The target is the cytochrome c-type biogenesis protein H Ig-like domain-containing protein from Betaproteobacteria.

Target sequence: MRGSDKAAANAAVTGTVALGALAGKAPAPRDTVFIFARAVQGPRMPLAVLKRQGRDLPVTFTLDDTLALSPANRLSAHSEVMLEARISPGGTAMPHAGDLFGQAGPVALGSSDVWIVIDRTAP

Starting minibinder: EEEWEEEFLERLERLYERLMKLGDNEELIYVFIDAFLEILANNPGGGNDQSNPPIFDDLERELEQQ

In silico complex, binder last:
Amino acid sequence: MRGSDKAAANAAVTGTVALGALAGKAPAPRDTVFIFARAVQGPRMPLAVLKRQGRDLPVTFTLDDTLALSPANRLSAHSEVMLEARISPGGTAMPHAGDLFGQAGPVALGSSDVWIVIDRTAP
Amino acid sequence: EEEWEEEFLERLERLYERLMKLGDNEELIYVFIDAFLEILANNPGGGNDQSNPPIFDDLERELEQQ
């Protein structure tokens, strides 16, 4: 009964982004929430990216190769990844001082129920 | 429609490769991310304007100056 672990998630990471303790700060409902996966070591270019809105939080996500920025650098080529979620009031991916963010990782590819808790502010 | 998407994806791949050869230029990386996500958002419904987003053209121009 035990050995049907063949259901290892297909090169994906699934989880939830949630707000943590933020001393009176909160995202606006229309603020963009970027969710990034990056290699543990290597280029700063993310492996995968997706967007949500502040009104969606707490929000589930699945990062996989369909969200890859290039077929040359896919999540499925990595055994572990680093995750980040950042709230952008301006709606652009470029970080600005004061943006709310959280990180998780390294997490193994195929992980589920990963939590990215937004509990920090960008310097 | 399908031809347009293939040409567009090829351009994205070339931009990506050029960016990766430049190394970790965070400004250009984030501009690329914005262009990539804007294109995906504009294509699902067959948008009324199939030209590249302006940020995409800006990125190409910046990379040509490198």

Every structure and binding outcome here is predicted by a model, not measured.

## Round 1

We begin with two edits in the binder's second helix: I to K at position 33 and L to F at position 37. I33 rests against the target's P46, V49 and A93, and L37 against its F34 and K51. The pair is expected to reduce affinity sharply, and the model cannot place the binder reliably. A charge in a nonpolar pocket is one likely problem, and the bulkier ring may be another.

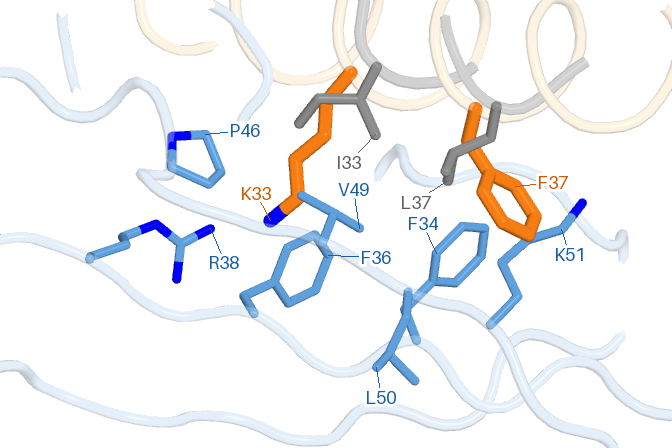
I to K at position 33 and L to F at position 37, overlaid on the earlier pose near target F34, P46, V49 and K51, with old side chains gray, new ones orange and target residues blue. Only one of the repeated predictions is pictured each time, with dashes for its possible hydrogen bonds; only those that persist from model to model count as bonds in the text.

## Round 2

Next comes E to H at position 27, where the glutamate lies against the target's M94. The modelled interface is essentially unchanged, so we keep the starting design as our template. Histidine only grazes M94, suggesting that this contact matters little.

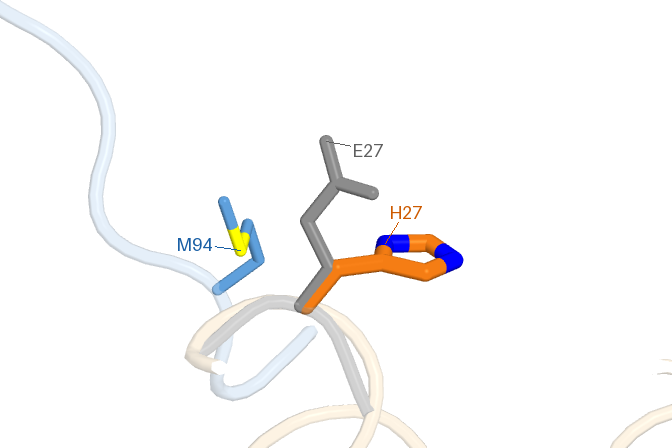
E to H at position 27, beside target M94.

## Round 3

Now we take E to P at position 27, I to V at position 33 and L to R at position 40. E27 touches the target's M94, I33 occupies the P46, V49 and A93 pocket, and L40 has no steady partner. The modelled interface improves, and this becomes the template.

Proline and valine keep their predecessors' contacts. R40 reaches the target's L67 and hydrogen bonds to the backbone of T66 and L67, while the binder's E13 gains a hydrogen bond to target S70. Arginine's long reach plausibly helps, though we cannot separate the three edits.

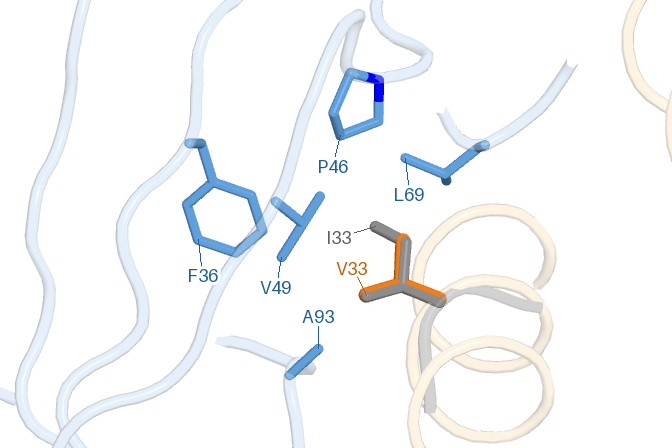
I to V at position 33, among target P46, V49 and A93.

## Round 4

In the first helix, we try E to D at position 13 and L to R at position 19. E13 hydrogen bonds to the target's S70, and L19 leans on its M45. Predicted affinity drops steeply, with no dependable binding pose. Aspartate may fall short of S70, and arginine is probably a poor neighbor for the greasy methionine.

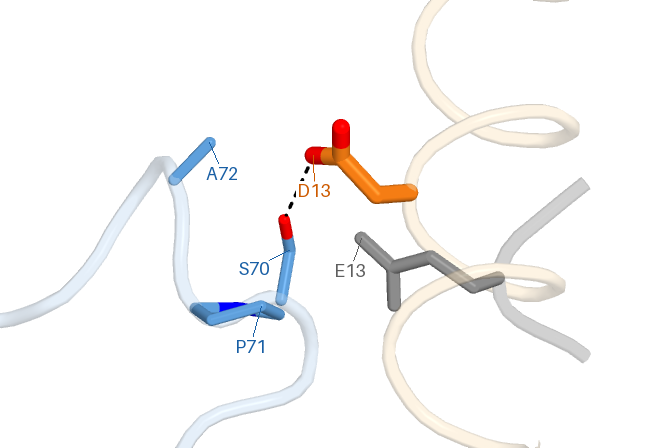
E to D at position 13, near target S70, P71 and A72.

## Round 5

Here we have Y to H at position 16, E to D at position 26 and A to D at position 41. Y16 touches the target's M45, L69 and S70 and hydrogen bonds to N73. E26 forms a salt bridge with target R44, and A41 makes no lasting contact. Together they are expected to reduce affinity, so the template stays.

H16 keeps the same neighbors without the hydrogen bond, and D41 pairs with target K51. But the shorter D26 lets go of R44, and the binder's D24 loses its bond to that residue's backbone. The new salt bridge apparently cannot make up for this.

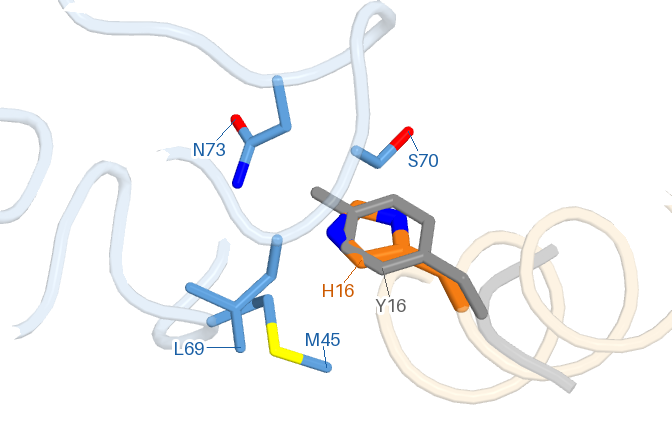
Y to H at position 16, with target M45, L69, S70 and N73.

## Round 6

Y to H at position 16 returns, now with E to S at position 1 and E to A at position 38. Of the old residues, only Y16 engages the target, at M45, L69, S70 and N73. This combination is expected to enhance affinity, and we carry all three edits forward.

H16 again touches those residues, while S1 and A38 stay clear, so the contacts don't explain the gain. Histidine is evidently tolerated, which points to position 26 or 41 for the previous loss.

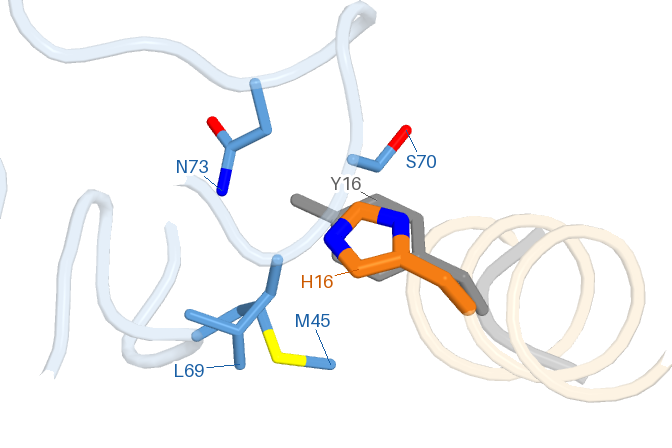
Y to H at position 16, again surrounded by target M45, L69, S70 and N73.

## Round 7

We try R to S at position 11, a site with no steady target contact. Predicted affinity holds level, and the template stays. Serine finds no partner either.

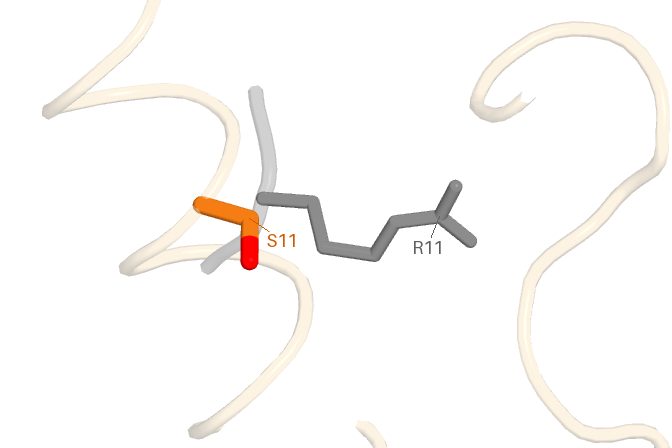
R to S at position 11, with no target residue close enough to draw.

## Round 8

Consider E to A at position 13, Y to L at position 30 and F to M at position 32. In this template E13 just brushes the target's P71. Y30 lies against target F36, A93, M94 and P95 and hydrogen bonds to R38, while F32 covers M45 and L69. The modelled interface deteriorates badly, leaving the binder's position uncertain. Removing both aromatic rings probably costs too much close-fitting surface.

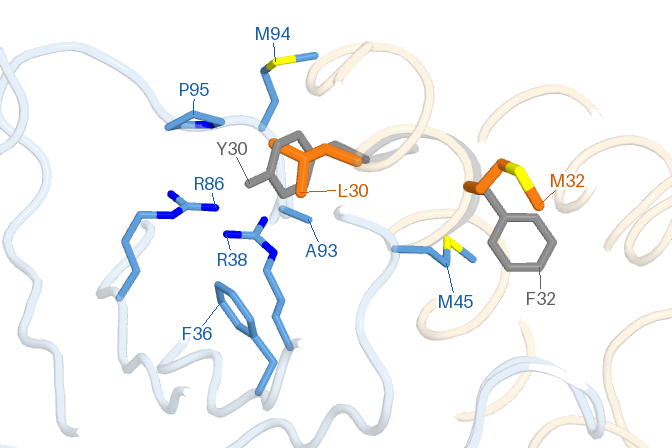
Y to L at position 30 and F to M at position 32, near target F36, R38, M45 and M94.

## Round 9

The edits are Y to I at position 30, L to V at position 37 and R to L at position 40. Y30 sits by the target's F36 and R38, L37 touches F34, V49 and K51, and R40 bonds to the T66 backbone. A large loss of affinity is predicted, and no trustworthy pose emerges. All three replacements are shorter and none has a side chain that can hydrogen bond, so any could contribute.

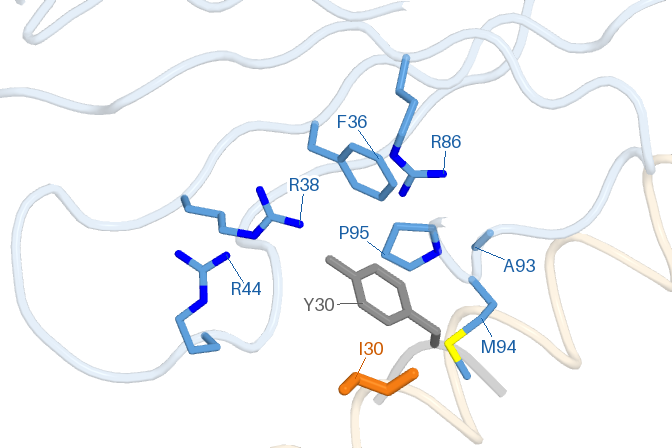
Y to I at position 30, overlaid on the earlier pose near target F36, R38 and M94.

## Round 10

Let's look at F to W at position 32, D to E at position 34 and F to Y at position 36. F32 contacts the target's M45 and L69, and the binder's F36 also meets L69. D34 touches target T92 and A93, bonding to the A93 backbone. The modelled interface deteriorates markedly.

Yet W32 keeps its partners, E34 retains the A93 bond, and Y36 adds one to the backbone of target A68. E34 does lose T92, and the binder's H16 loses L69. Larger side chains may disturb a snug fit, though the contacts hardly explain so large a drop.

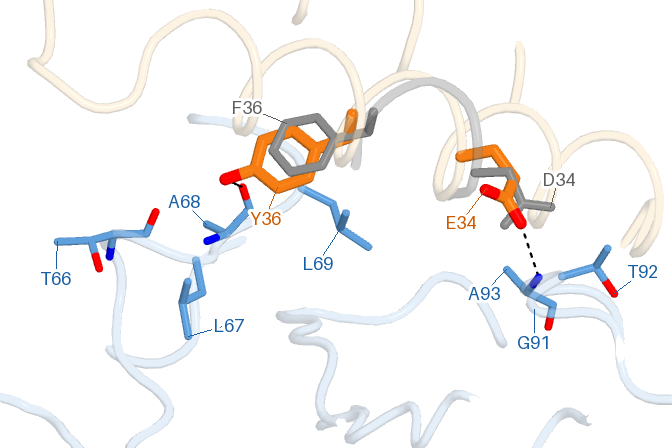
D to E at position 34 and F to Y at position 36, near target A68, L69, T92 and A93.

## Round 11

Now come E to Q at position 26, D to M at position 34 and N to Y at position 42. E26 pairs with the target's R44, D34 bonds to its A93 backbone, and N42 has no stable contact. The set is expected to reduce affinity greatly, and the model finds no convincing arrangement. Glutamine cannot form the salt bridge, and methionine is a poor hydrogen-bonding partner; either could matter.

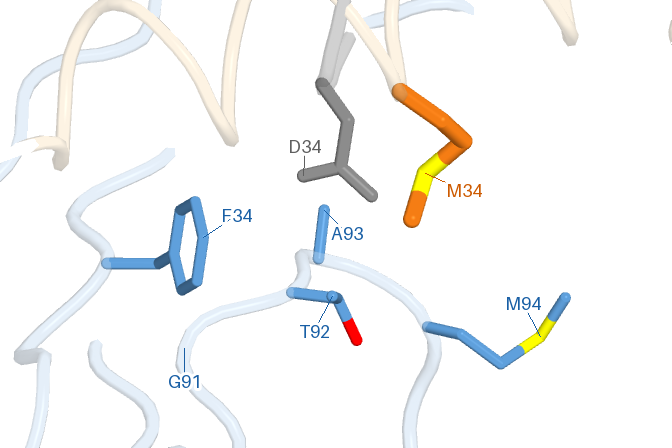
D to M at position 34, overlaid on the earlier pose beside target T92 and A93.

## Round 12

Further along the binder, we make I to G at position 55, in a loop, and F to L at position 56, in the third helix. Neither old residue steadily touches the target. The modelled interface improves, and both edits join the template. The new residues also stay clear, but the binder's R40 gains a hydrogen bond to the backbone of target V49, so the effect may be indirect.

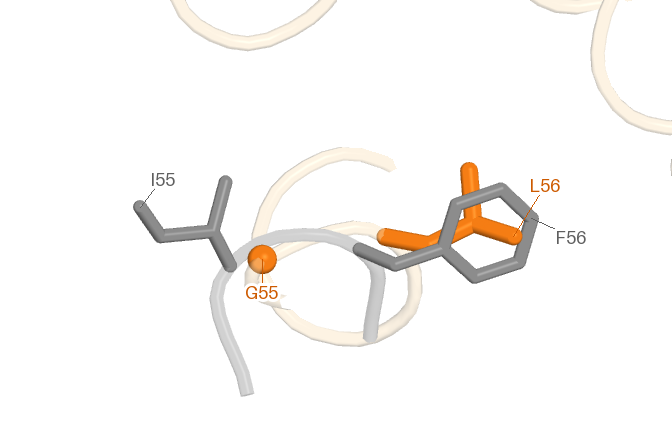
I to G at position 55 and F to L at position 56, with no target residue in drawing range.

## Round 13

We turn to E to K at position 13, Y to F at position 30 and F to I at position 32. E13 bonds to the target's S70, Y30 bonds to R38 from beside F36, and F32 rests on M45 and L69. Predicted affinity falls a long way, and the pose becomes unreliable. Phenylalanine keeps the ring but lacks the hydroxyl to bond with R38. The charge reversal at 13 and the lost ring at 32 are also possible causes.

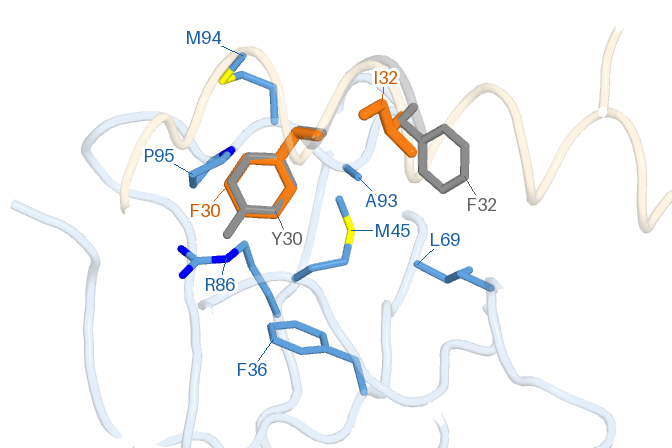
Y to F at position 30 and F to I at position 32, near target F36, M45, L69 and M94.

## Round 14

This round combines W to F at position 4, D to G at position 24 and Y to D at position 30. W4 has no steady target contact. D24 touches the target's P43 and R44, bonding to the R44 backbone, and Y30 spans F36, R38 and A93 to P95. These edits are expected to reduce affinity.

F4 and G24 make no lasting contact. D30 keeps A93 and M94 and forms a salt bridge with R44, but gives up F36, R38 and P95. That charge pair seems insufficient to replace what positions 24 and 30 lose.

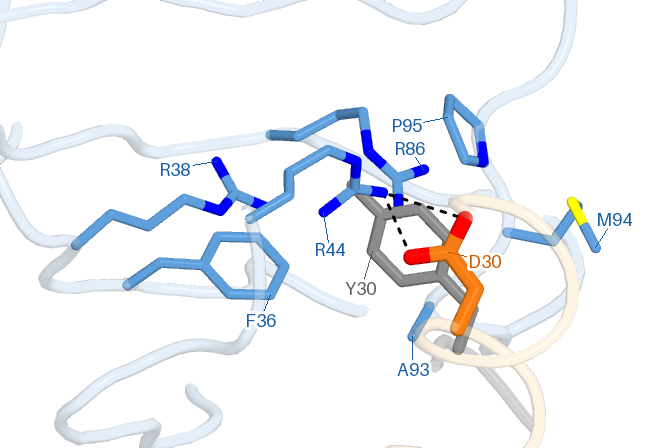
Y to D at position 30, with target F36, R38, R44, A93 and M94.

## Round 15

Next is Q to R at position 50, a loop residue without a target partner. The modelled interface fares about the same, and we keep the template. Arginine makes no contact, and the binder's E13 loses its bond to target S70, suggesting that bond is dispensable.

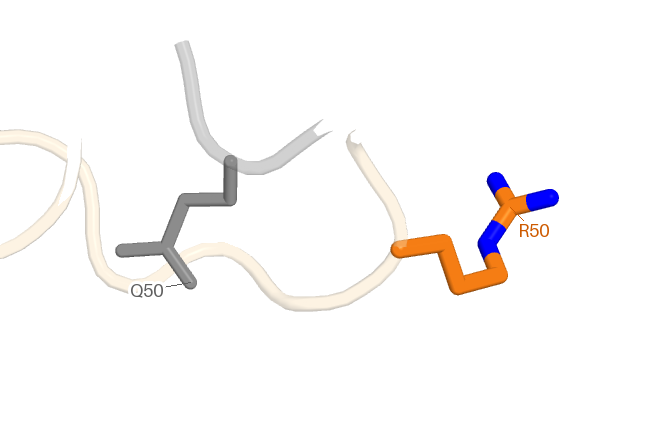
Q to R at position 50, with the old binder overlaid on the new pose and no target residue near enough to draw.

## Round 16

We try D to I at position 24, Y to S at position 30 and F to Y at position 36. D24 holds the target's R44 backbone, Y30 lies between its F36 and M94 and bonds to R38, and the binder's F36 meets L69. The modelled interface deteriorates severely, with no credible placement. Serine is probably too small to stand in for tyrosine, but the other edits may share the blame.

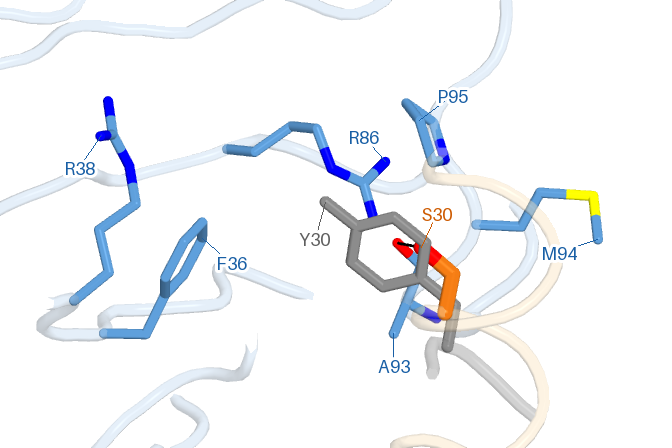
Y to S at position 30, near target F36, R38, M94 and P95.

## Round 17

Take A to I at position 35, in the second helix, where alanine makes no steady target contact. This edit is expected to enhance affinity, and it enters the template. Isoleucine doesn't engage the target either, so contacts offer no explanation. It might firm up the binder's own fold.

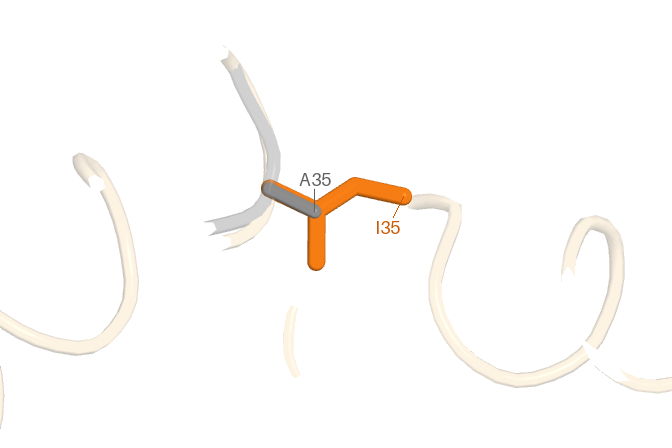
A to I at position 35, with no target residue close enough to show.

## Round 18

Here the edit is S to R at position 51, another loop site with no target partner. Predicted affinity is effectively unchanged, and the template stays. Arginine likewise remains out of contact.

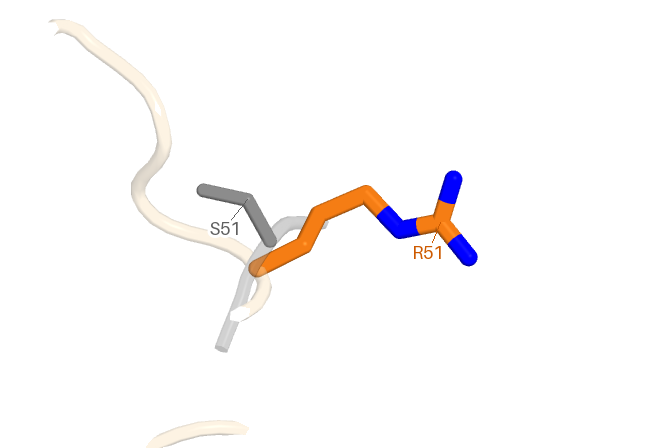
S to R at position 51, with no target residue within drawing distance.

## What this target wants

The best design is the template from round 17, carrying the edits of rounds 3, 6, 12 and 17. Its modelled interface is confident and far better than the starting one.

Final sequence: SEEWEEEFLERLERLHERLMKLGDNEPLIYVFVDIFLAIRANNPGGGNDQSNPPGLDDLERELEQQ

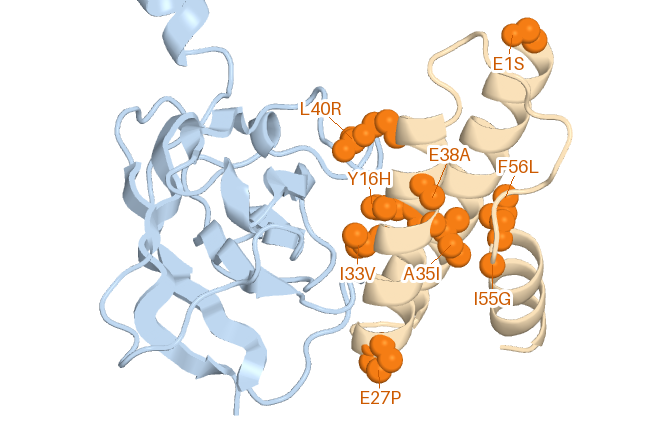
The final complex, with the target pale blue, the binder pale orange and side chains that differ from the start shown as orange spheres.

The predictions favor a nonpolar center. The binder's L19, M20, I29 and F32 surround the target's M45, while F32 and F36 cover L69, with histidine or tyrosine alongside at 16. Valine or isoleucine at 33 fits the pocket of target P46, V49 and A93, and L37 meets F34 and K51. Y30 supplies both a ring against target F36 and a hydrogen bond to R38. Every variant replacing Y30 or F32 fares worse, though always with other edits present.

Around that center, the predictions favor polar groups of the right length: binder D24 and E26 at the target's R44, D34 at the A93 backbone, and R40 reaching the backbone near V49 or L67. Positions outside the interface, such as 35 and the pair 55 and 56, can help too. The models argue against putting charge at 19 or 33, enlarging 32, 34 and 36 together, or trading established contacts for a new salt bridge.